Designing a nanobody against the ribosomal silencing factor RsfS

The target is RsfS from unclassified Gammaproteobacteria: MNKKLNNLIKKNLEEVKAIDTKILDLSKIDAFTEQLIVTTGTSKPHISAISKKITEELKKNKIKVYGFEGRGSKDWVLIDLGEVVLNIMSSSARELYDLESLWDPNL

The starting nanobody, numbered sequentially along its chain, is: QVQLVESGGGLVQAGGSLRLSCAASGNIPRAYTMGWYRQTPGSQRELVATIRNLFGVFAGNTNYVDSVKGRFTISGDNAKNTVYLQMSSLKPEDTAVYYCNLYPLLPSESYEYDYWGQGTQVTVSS

Folding the sequences together gives this model.
């Protein structure tokens, strides 16, 4: 688990006021990634601002982005960093797709 | 870059059963819908059934056209990126070419609008 990457993401999500950030540790279940992060933006501009802040900081720290899906979406932007997959979602998309129930090993 | 391979079609008598398979390979999206459409000559493709995949898990978010509800079941094998269509109580009107489809849920420059297999023939004799 990359502690520096985790701290970078957590710090920047807090700075842009992302809501209800949940970090699911998948490292013990041999999944598609080590961590699945789900956080909430309150509007399309807010989701865009969160994604922009994160990608700028990743570039500044020379962290490779393996995938970026949902650019410009009002509901769901996905950023794949390999070890971490970050999901920036509206409240409604978060409830609809319910990634937390699907992947939370403690539920 | 996404490839879909169907199998399991064939000839069956009315009332019989068939199981179709569709294996997905290549650069698979993280969030997508997979499913089955069918087509007879001179008609547009008709949705049959779909299932959602989120991060490699086929969830229970299934959808069916009314004419197959209660007779067809769509399911998935997470490890193989494969969906199945279990068709039971088959009727002559189910005769068609069945096409597998994969539809990415999130827009991305890495993926097309959707992907199609080559189709597999299902023929139900009376």
């Amino acid at each position: 688990m990359n502690k520096k990457l985790n701290n970078l993401i957590k710090k920047n999500l807090e700075e842009v006021k992302a809501i209800d950030t949940k970090i699911l540790d998948l490292s013990k279940i041999d999944a598609f990634t080590e961590q699945l992060i789900v956080t909430t933006g309150t509007s399309k501009p807010h989701i865009s601002a969160i994604s922009k802040k994160i990608t700028e900081e990743l570039k500044k720290n020379k962290i490779k982005v393996y995938g970026f899906e949902g650019r410009g979406s009002k509901d769901w932007v996905l950023i794949d960093l390999g070890e971490v997959v970050l999901n920036i979602m509206s409240s409604s998309a978060r409830e609809l797709y319910d990634l937390e129930s699907l992947w939370d090993p403690n539920l | 870059q996404v490839q879909l391979v169907e199998s399991g079609g064939g000839l069956v008598q009315a009332g019989g059963s068939l199981r179709l398979s569709c294996a997905a390979s290549g650069n698979i999206p993280r969030a997508y819908t997979m499913g089955w459409y069918r087509q007879t000559p001179g008609s547009q493709r008709e949705l049959v059934a779909t299932i959602r995949n989120l991060f490699g898990v086929f969830a229970g978010n299934t959808n069916y056209v009314d004419s197959v509800k209660g007779r067809f079941t769509i399911s998935g094998d997470n490890a193989k990126n494969t969906v199945y269509l279990q068709m039971s109580s088959l009727k002559p009107e189910d005769t068609a070419v069945y096409y597998c489809n994969l539809y990415p849920l999130l827009p991305s420059e890495s993926y097309e609008y959707d992907y199609w297999g080559q189709g597999t023939q299902v023929t139900v004799s009376s």

Every structure and binding outcome here comes from computation rather than experiment.

1. What happens when the binder's CDR2 takes F55→W? The mutation is predicted to be severely damaging. F55 nestles among target residues F32, W76, L78, V85, L99 and W103, whereas tryptophan keeps only F32, L78 and V85. Its double ring probably fits this hydrophobic pocket poorly, and the starting design remains the current lead.

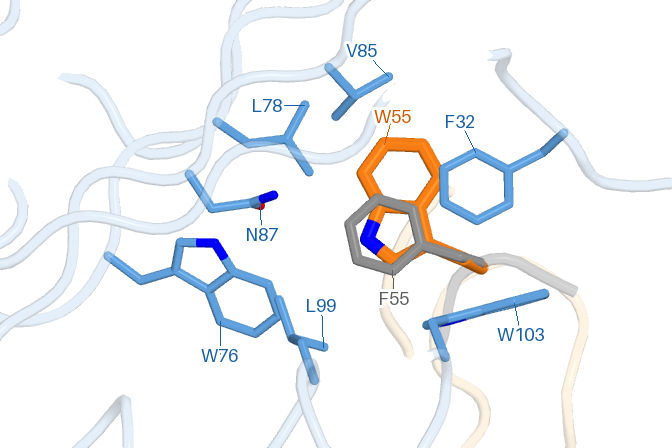
F55→W near target F32, L78 and W103, with the old side chain gray, the new one orange and target residues blue. Only one of the repeated predictions is pictured each time, with dashes for its possible hydrogen bonds; the text follows the consensus of the predictions, so the two can differ.

2. How does F55→L + P107→A + Y111→Q fare? The combination is predicted to be tolerated, leaving the current lead in place. L55 gives up target W76, L78 and V85 but finds L36. In CDR3, A107 loses the backbone hydrogen bond to target G70, and Q111 makes no lasting contact. A new salt bridge from binder E109 to target K44 may offset the losses.

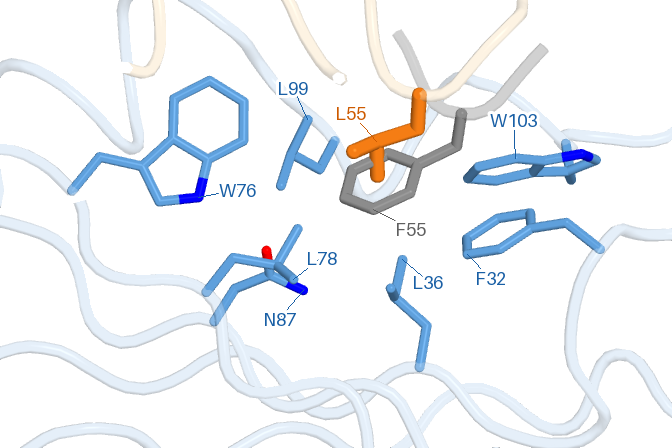
F55→L among target F32, L36, L99 and W103.

3. What does R52→V do in CDR2? It is predicted to be advantageous, and this design becomes the current lead. Valine touches target Y97 just as arginine did, while the binder's framework residue N61 gains a hydrogen bond to the backbone of target L96. The smaller, uncharged side chain may let the binder settle closer to this helix.

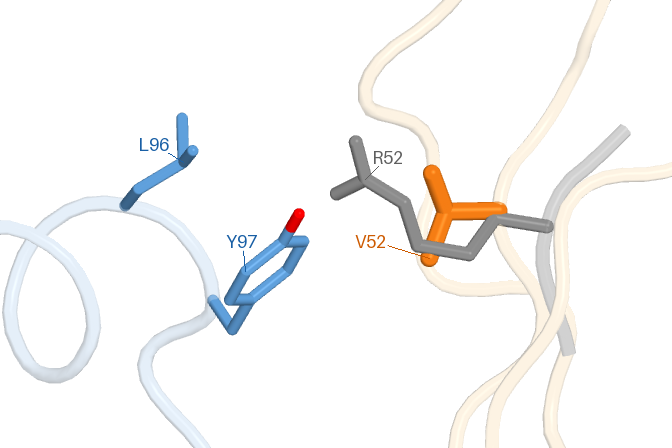
R52→V beside target L96 and Y97.

4. Can R30→I stand in for the CDR1 arginine? This swap is predicted to be damaging and is dropped. Isoleucine preserves the contact with target L78 but cannot form the salt bridge to D80, which suggests that the charge pairing matters.

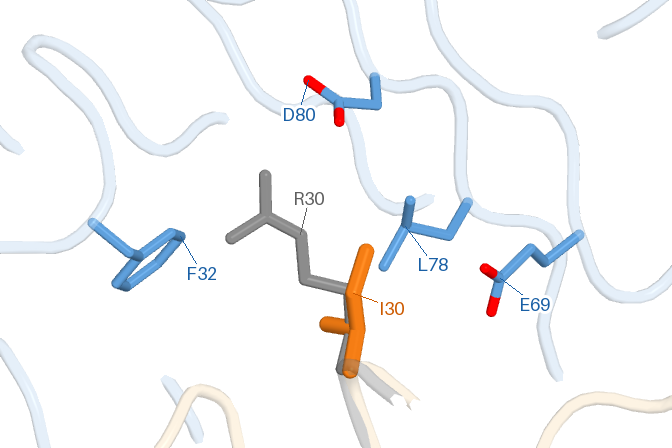
R30→I near target L78 and D80.

5. What comes of L106→N in CDR3? The predicted effect is damaging, so leucine stays. L106 lies against target E69, W76 and L78. Asparagine leaves E69 and L78, touches S73 and hydrogen bonds to the backbones of G70 and W76, while binder P107 loses its own bond to G70. The new polar contacts apparently cannot make up for leucine's hydrophobic cover.

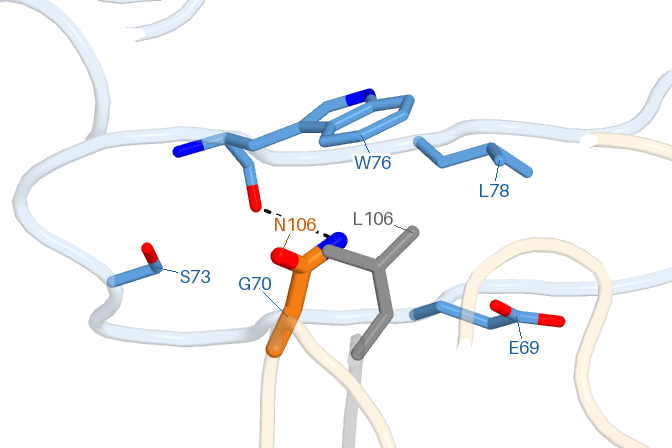
L106→N near target G70, S73, W76 and L78.

6. Where does F55→A + L106→Y + P107→N take the binder? The trio is predicted to be severely damaging and is discarded. No reliable binding arrangement emerges, so the new contacts are unknown. Alanine removes the ring from the pocket just as two CDR3 contact residues change, and the blame cannot be divided.

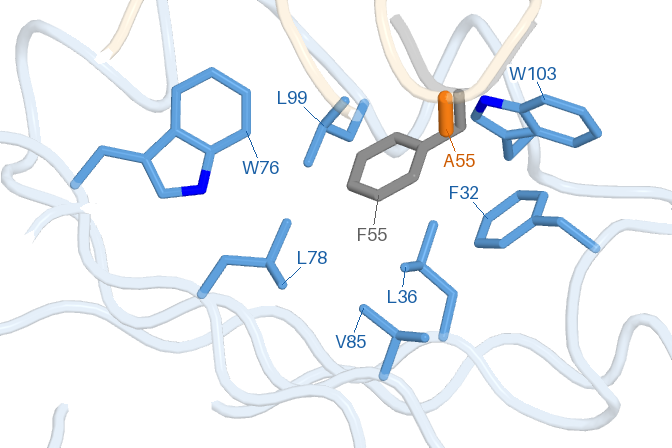
F55→A laid onto the earlier design's pose, among target F32, W76, L78 and W103.

7. What about R30→A + F55→T + Y111→L? This set is also predicted to be severely damaging, and the current lead holds. The model cannot place the binder with confidence. Removing both the charge that pairs with target D80 and the pocket-filling ring is a plausible cause, although neither is isolated here.

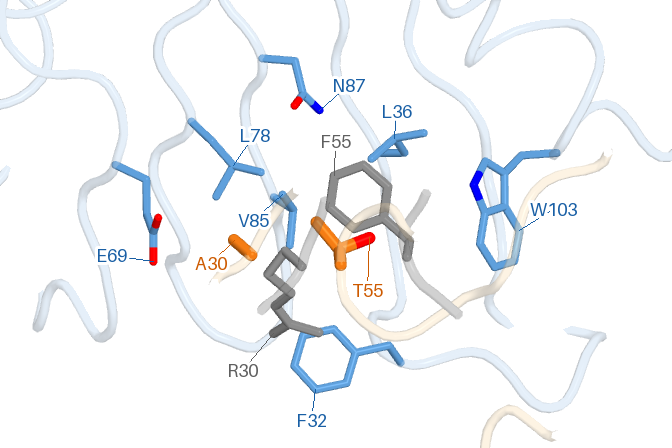
F55→T and R30→A with target F32, E69, L78 and W103.

8. How does the interface respond to L54→F + F55→L + S108→K? Together they are predicted to be damaging, and none is kept. F54 trades target Y97 and L102 for L36 and L78, moving into space that F55 occupied. L55 retains only F32 and V85, and K108 merely grazes target E69. Binder V52 and V57 also lose contacts, suggesting a weaker hold on the target's helical residues.

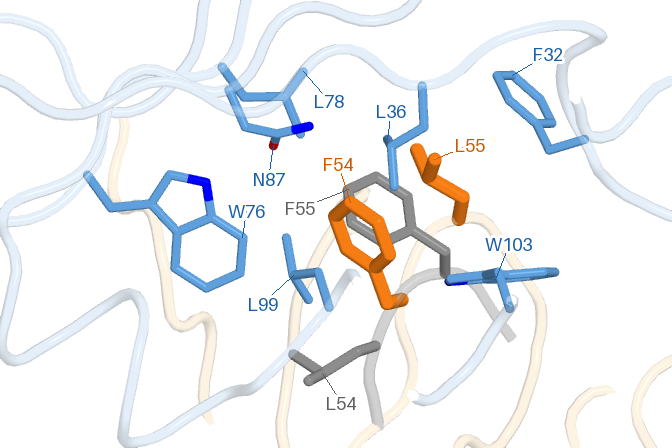
L54→F and F55→L among target F32, L36, L78 and W103.

9. What follows from A59→F in CDR2? A large, damaging effect is predicted, so alanine stays. The ring adds target W103 to the existing L102 contact, but the binder shifts: V52 and L54 leave target Y97, and F55 leaves W76. The extra bulk seems to lever the loop out of position.

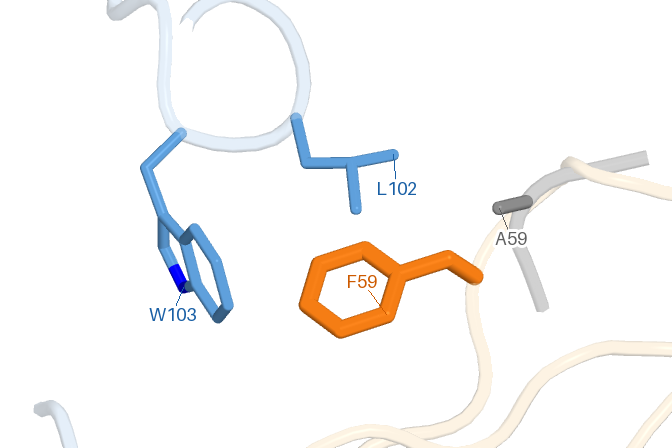
A59→F beside target L102 and W103.

10. Does Y111→N alone make a difference? It is predicted to be tolerated, and the current lead is unchanged. This CDR3 tyrosine only brushes target E69, and asparagine has no consistent partner, so the position probably contributes little.

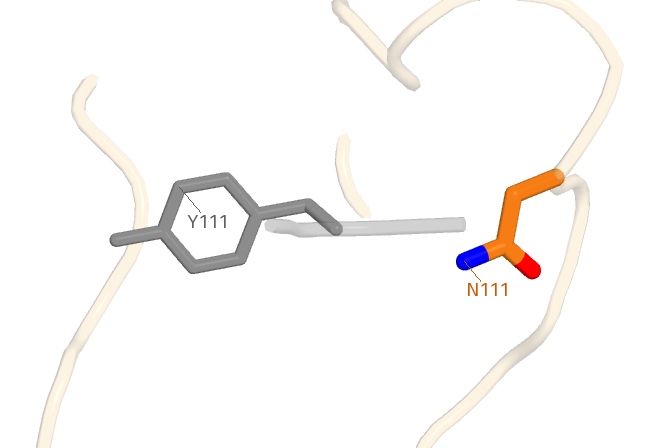
Y111→N, with the old binder laid onto the new pose and no target residue close enough to draw.

11. What is the effect of V57→R in CDR2? The mutation is predicted to be advantageous and joins V52 in the current lead. Arginine keeps valine's contacts with target L102 and W103 and adds a hydrogen bond to the L102 backbone. Its long stem and polar tip appear to suit this edge of the site, even though binder F55 loses touch with target W76.

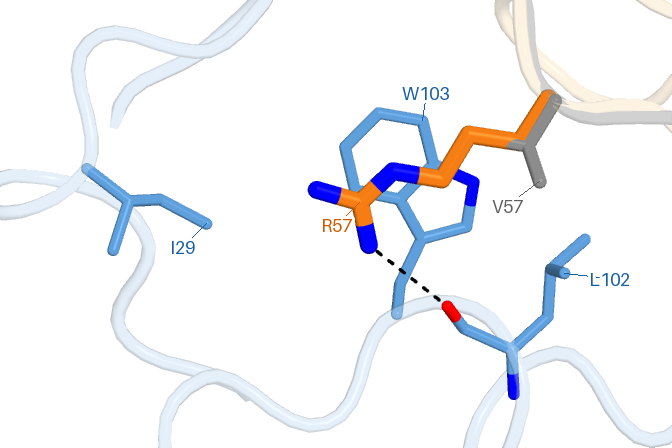
V57→R near target I29, L102 and W103.

12. How does A31→N + L54→I + L105→F compare? The prediction is that it is severely damaging, and it is set aside. I54 keeps leucine's partners, and F105 in CDR3 adds target W76 to Y97. In CDR1, however, N31 only skims the target where alanine rested on W76, and binder R30 loses target L78. A polar residue may sit poorly there, but these contacts do not fully explain so large a drop.

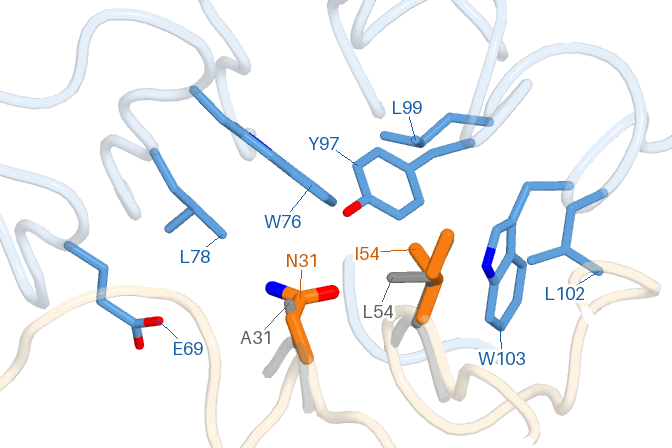
L54→I and A31→N near target W76, L78, Y97 and L102.

13. What does F55→Y change? Tyrosine is predicted to be tolerated, without displacing the current lead. It keeps phenylalanine's hydrophobic partners and adds a hydrogen bond to target N87, while binder R30 gains a backbone hydrogen bond to target E69. The cost of burying a hydroxyl may cancel the benefit.

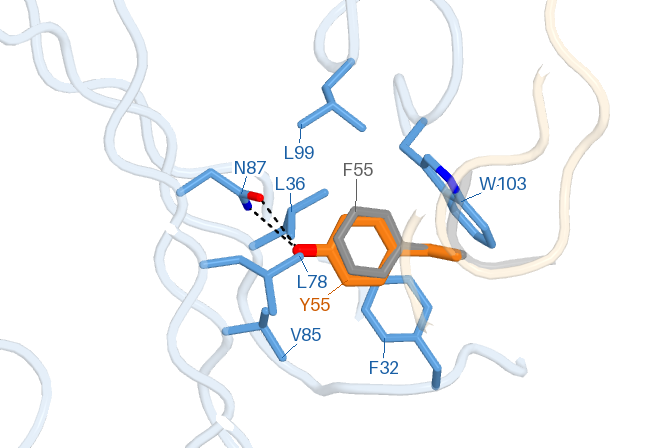
F55→Y among target F32, L36, N87 and W103.

14. What happens with L54→F + F55→R + R57→L? This design is predicted to be severely damaging and goes no further. The binder shifts, with F54 entering the pocket and R55 turning to form a salt bridge with target D80. L57 lacks the hydrogen bond to target L102, and binder V52 and N61 release target Y97 and L96. The new charge pair seems a poor exchange for that hold.

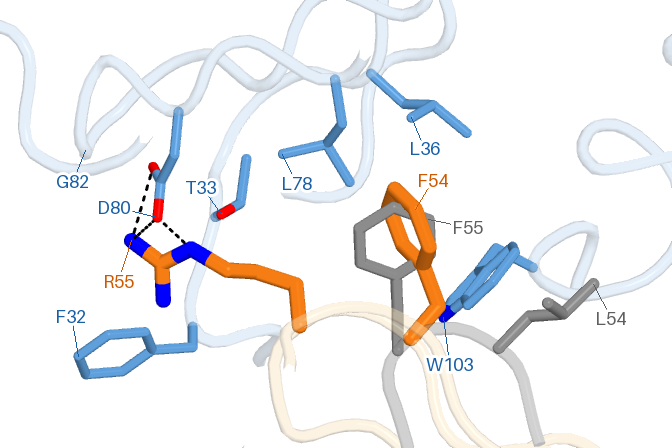
L54→F and F55→R near target F32, L36, D80 and W103.

15. How about L54→V by itself? It is predicted to be damaging, so leucine remains. Valine still meets target W76, L99 and L102 and keeps the backbone hydrogen bond to W103, but it loses Y97. Neighboring binder F55 also slips from target L99 toward N87. Valine is probably too short to fill the space.

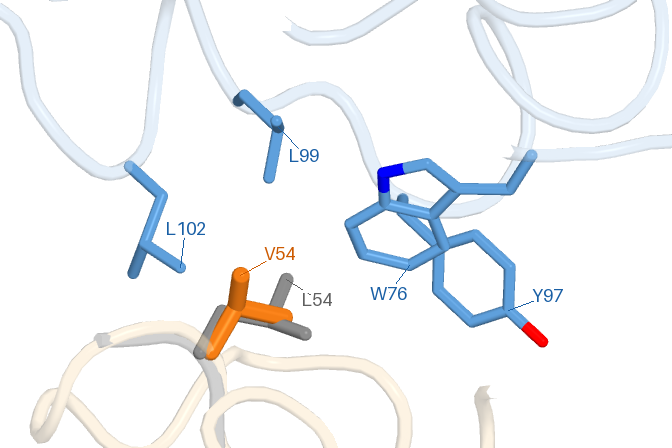
L54→V among target W76, Y97, L99 and L102.

16. What results from I28→L + A31→V + F55→Y? The combination is predicted to be advantageous, and all three mutations enter the current lead. V31 extends alanine's contact with target W76 to L78, Y55 again bonds to target N87, and binder N61 picks up target Y97. Position 28 in CDR1 has no stable contact before or after. Since tyrosine alone made little difference, V31 is a plausible contributor, but it is never tested separately.

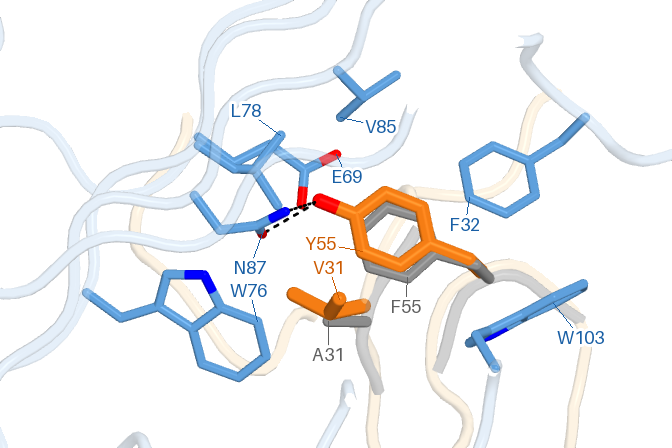
F55→Y and A31→V near target W76, L78 and N87.

17. Where does Y55→E leave the binder? Glutamate is predicted to be damaging and is not adopted. It still hydrogen bonds to target N87, but of the ring's hydrophobic partners only L78 remains. The bond apparently cannot compensate for an underfilled pocket and a charge in nonpolar surroundings.

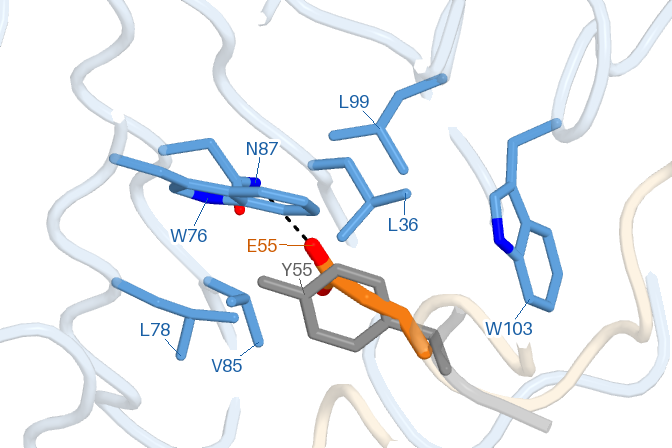
Y55→E among target L78, N87, L99 and W103.

18. What does L54→R do? It is predicted to be severely damaging, and the current lead stands. The binder moves, and arginine abandons target W76, Y97, L99, L102 and W103 for glancing contact with F32 and T33. Leucine's hydrophobic niche probably cannot accommodate a long, charged side chain.

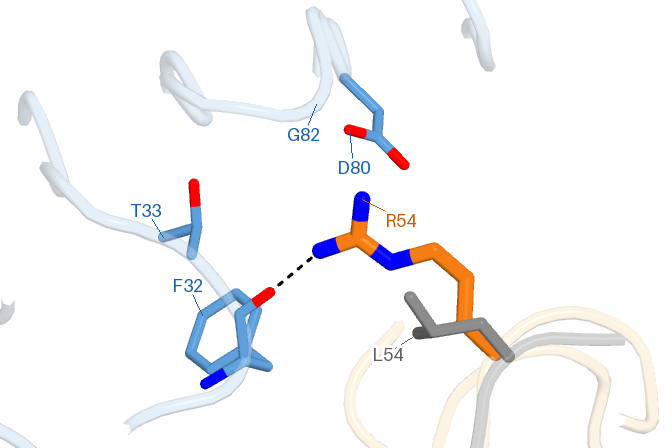
L54→R near target F32 and T33, with the old binder laid onto the new pose.

The best design overall is design 16, which carries I28→L + A31→V + R52→V + F55→Y + V57→R. It has a confidently modelled interface and is predicted to bind far better than the start.

Its sequence is: QVQLVESGGGLVQAGGSLRLSCAASGNLPRVYTMGWYRQTPGSQRELVATIVNLYGRFAGNTNYVDSVKGRFTISGDNAKNTVYLQMSSLKPEDTAVYYCNLYPLLPSESYEYDYWGQGTQVTVSS

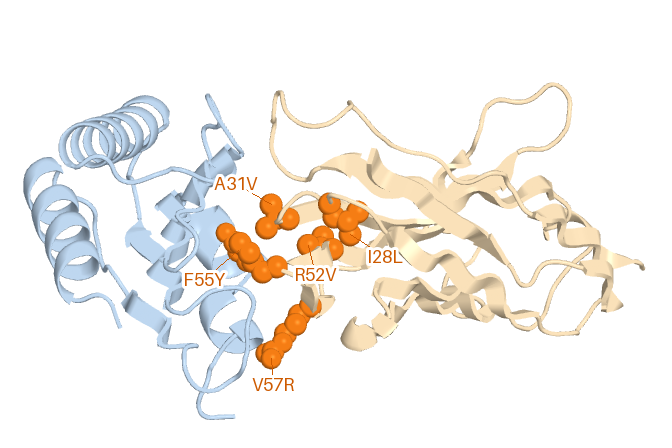
The final complex, with the target pale blue, the binder pale orange and side chains that differ from the start as orange spheres.

For this target, the predictions favor a hydrophobic core supplied by CDR2. Binder position 54 does best with leucine against target W76, Y97, L99 and L102. Position 55 suits phenylalanine or tyrosine in the pocket lined by target F32, L36, L78, V85, L99 and W103, with leucine tolerated in one combination. Leucine at binder 106 and a small nonpolar residue at 31 cover target W76 and L78, and valine at 52 rests on Y97.

Around that core, the predictions favor arginine at binder 30 to pair with target D80 and at 57 to reach the L102 backbone, while position 111 appears permissive. They argue against charge at 54 or 55, valine at 54, tryptophan at 55, a bulky ring at 59, and giving up hydrophobic contact at 106 for extra hydrogen bonds.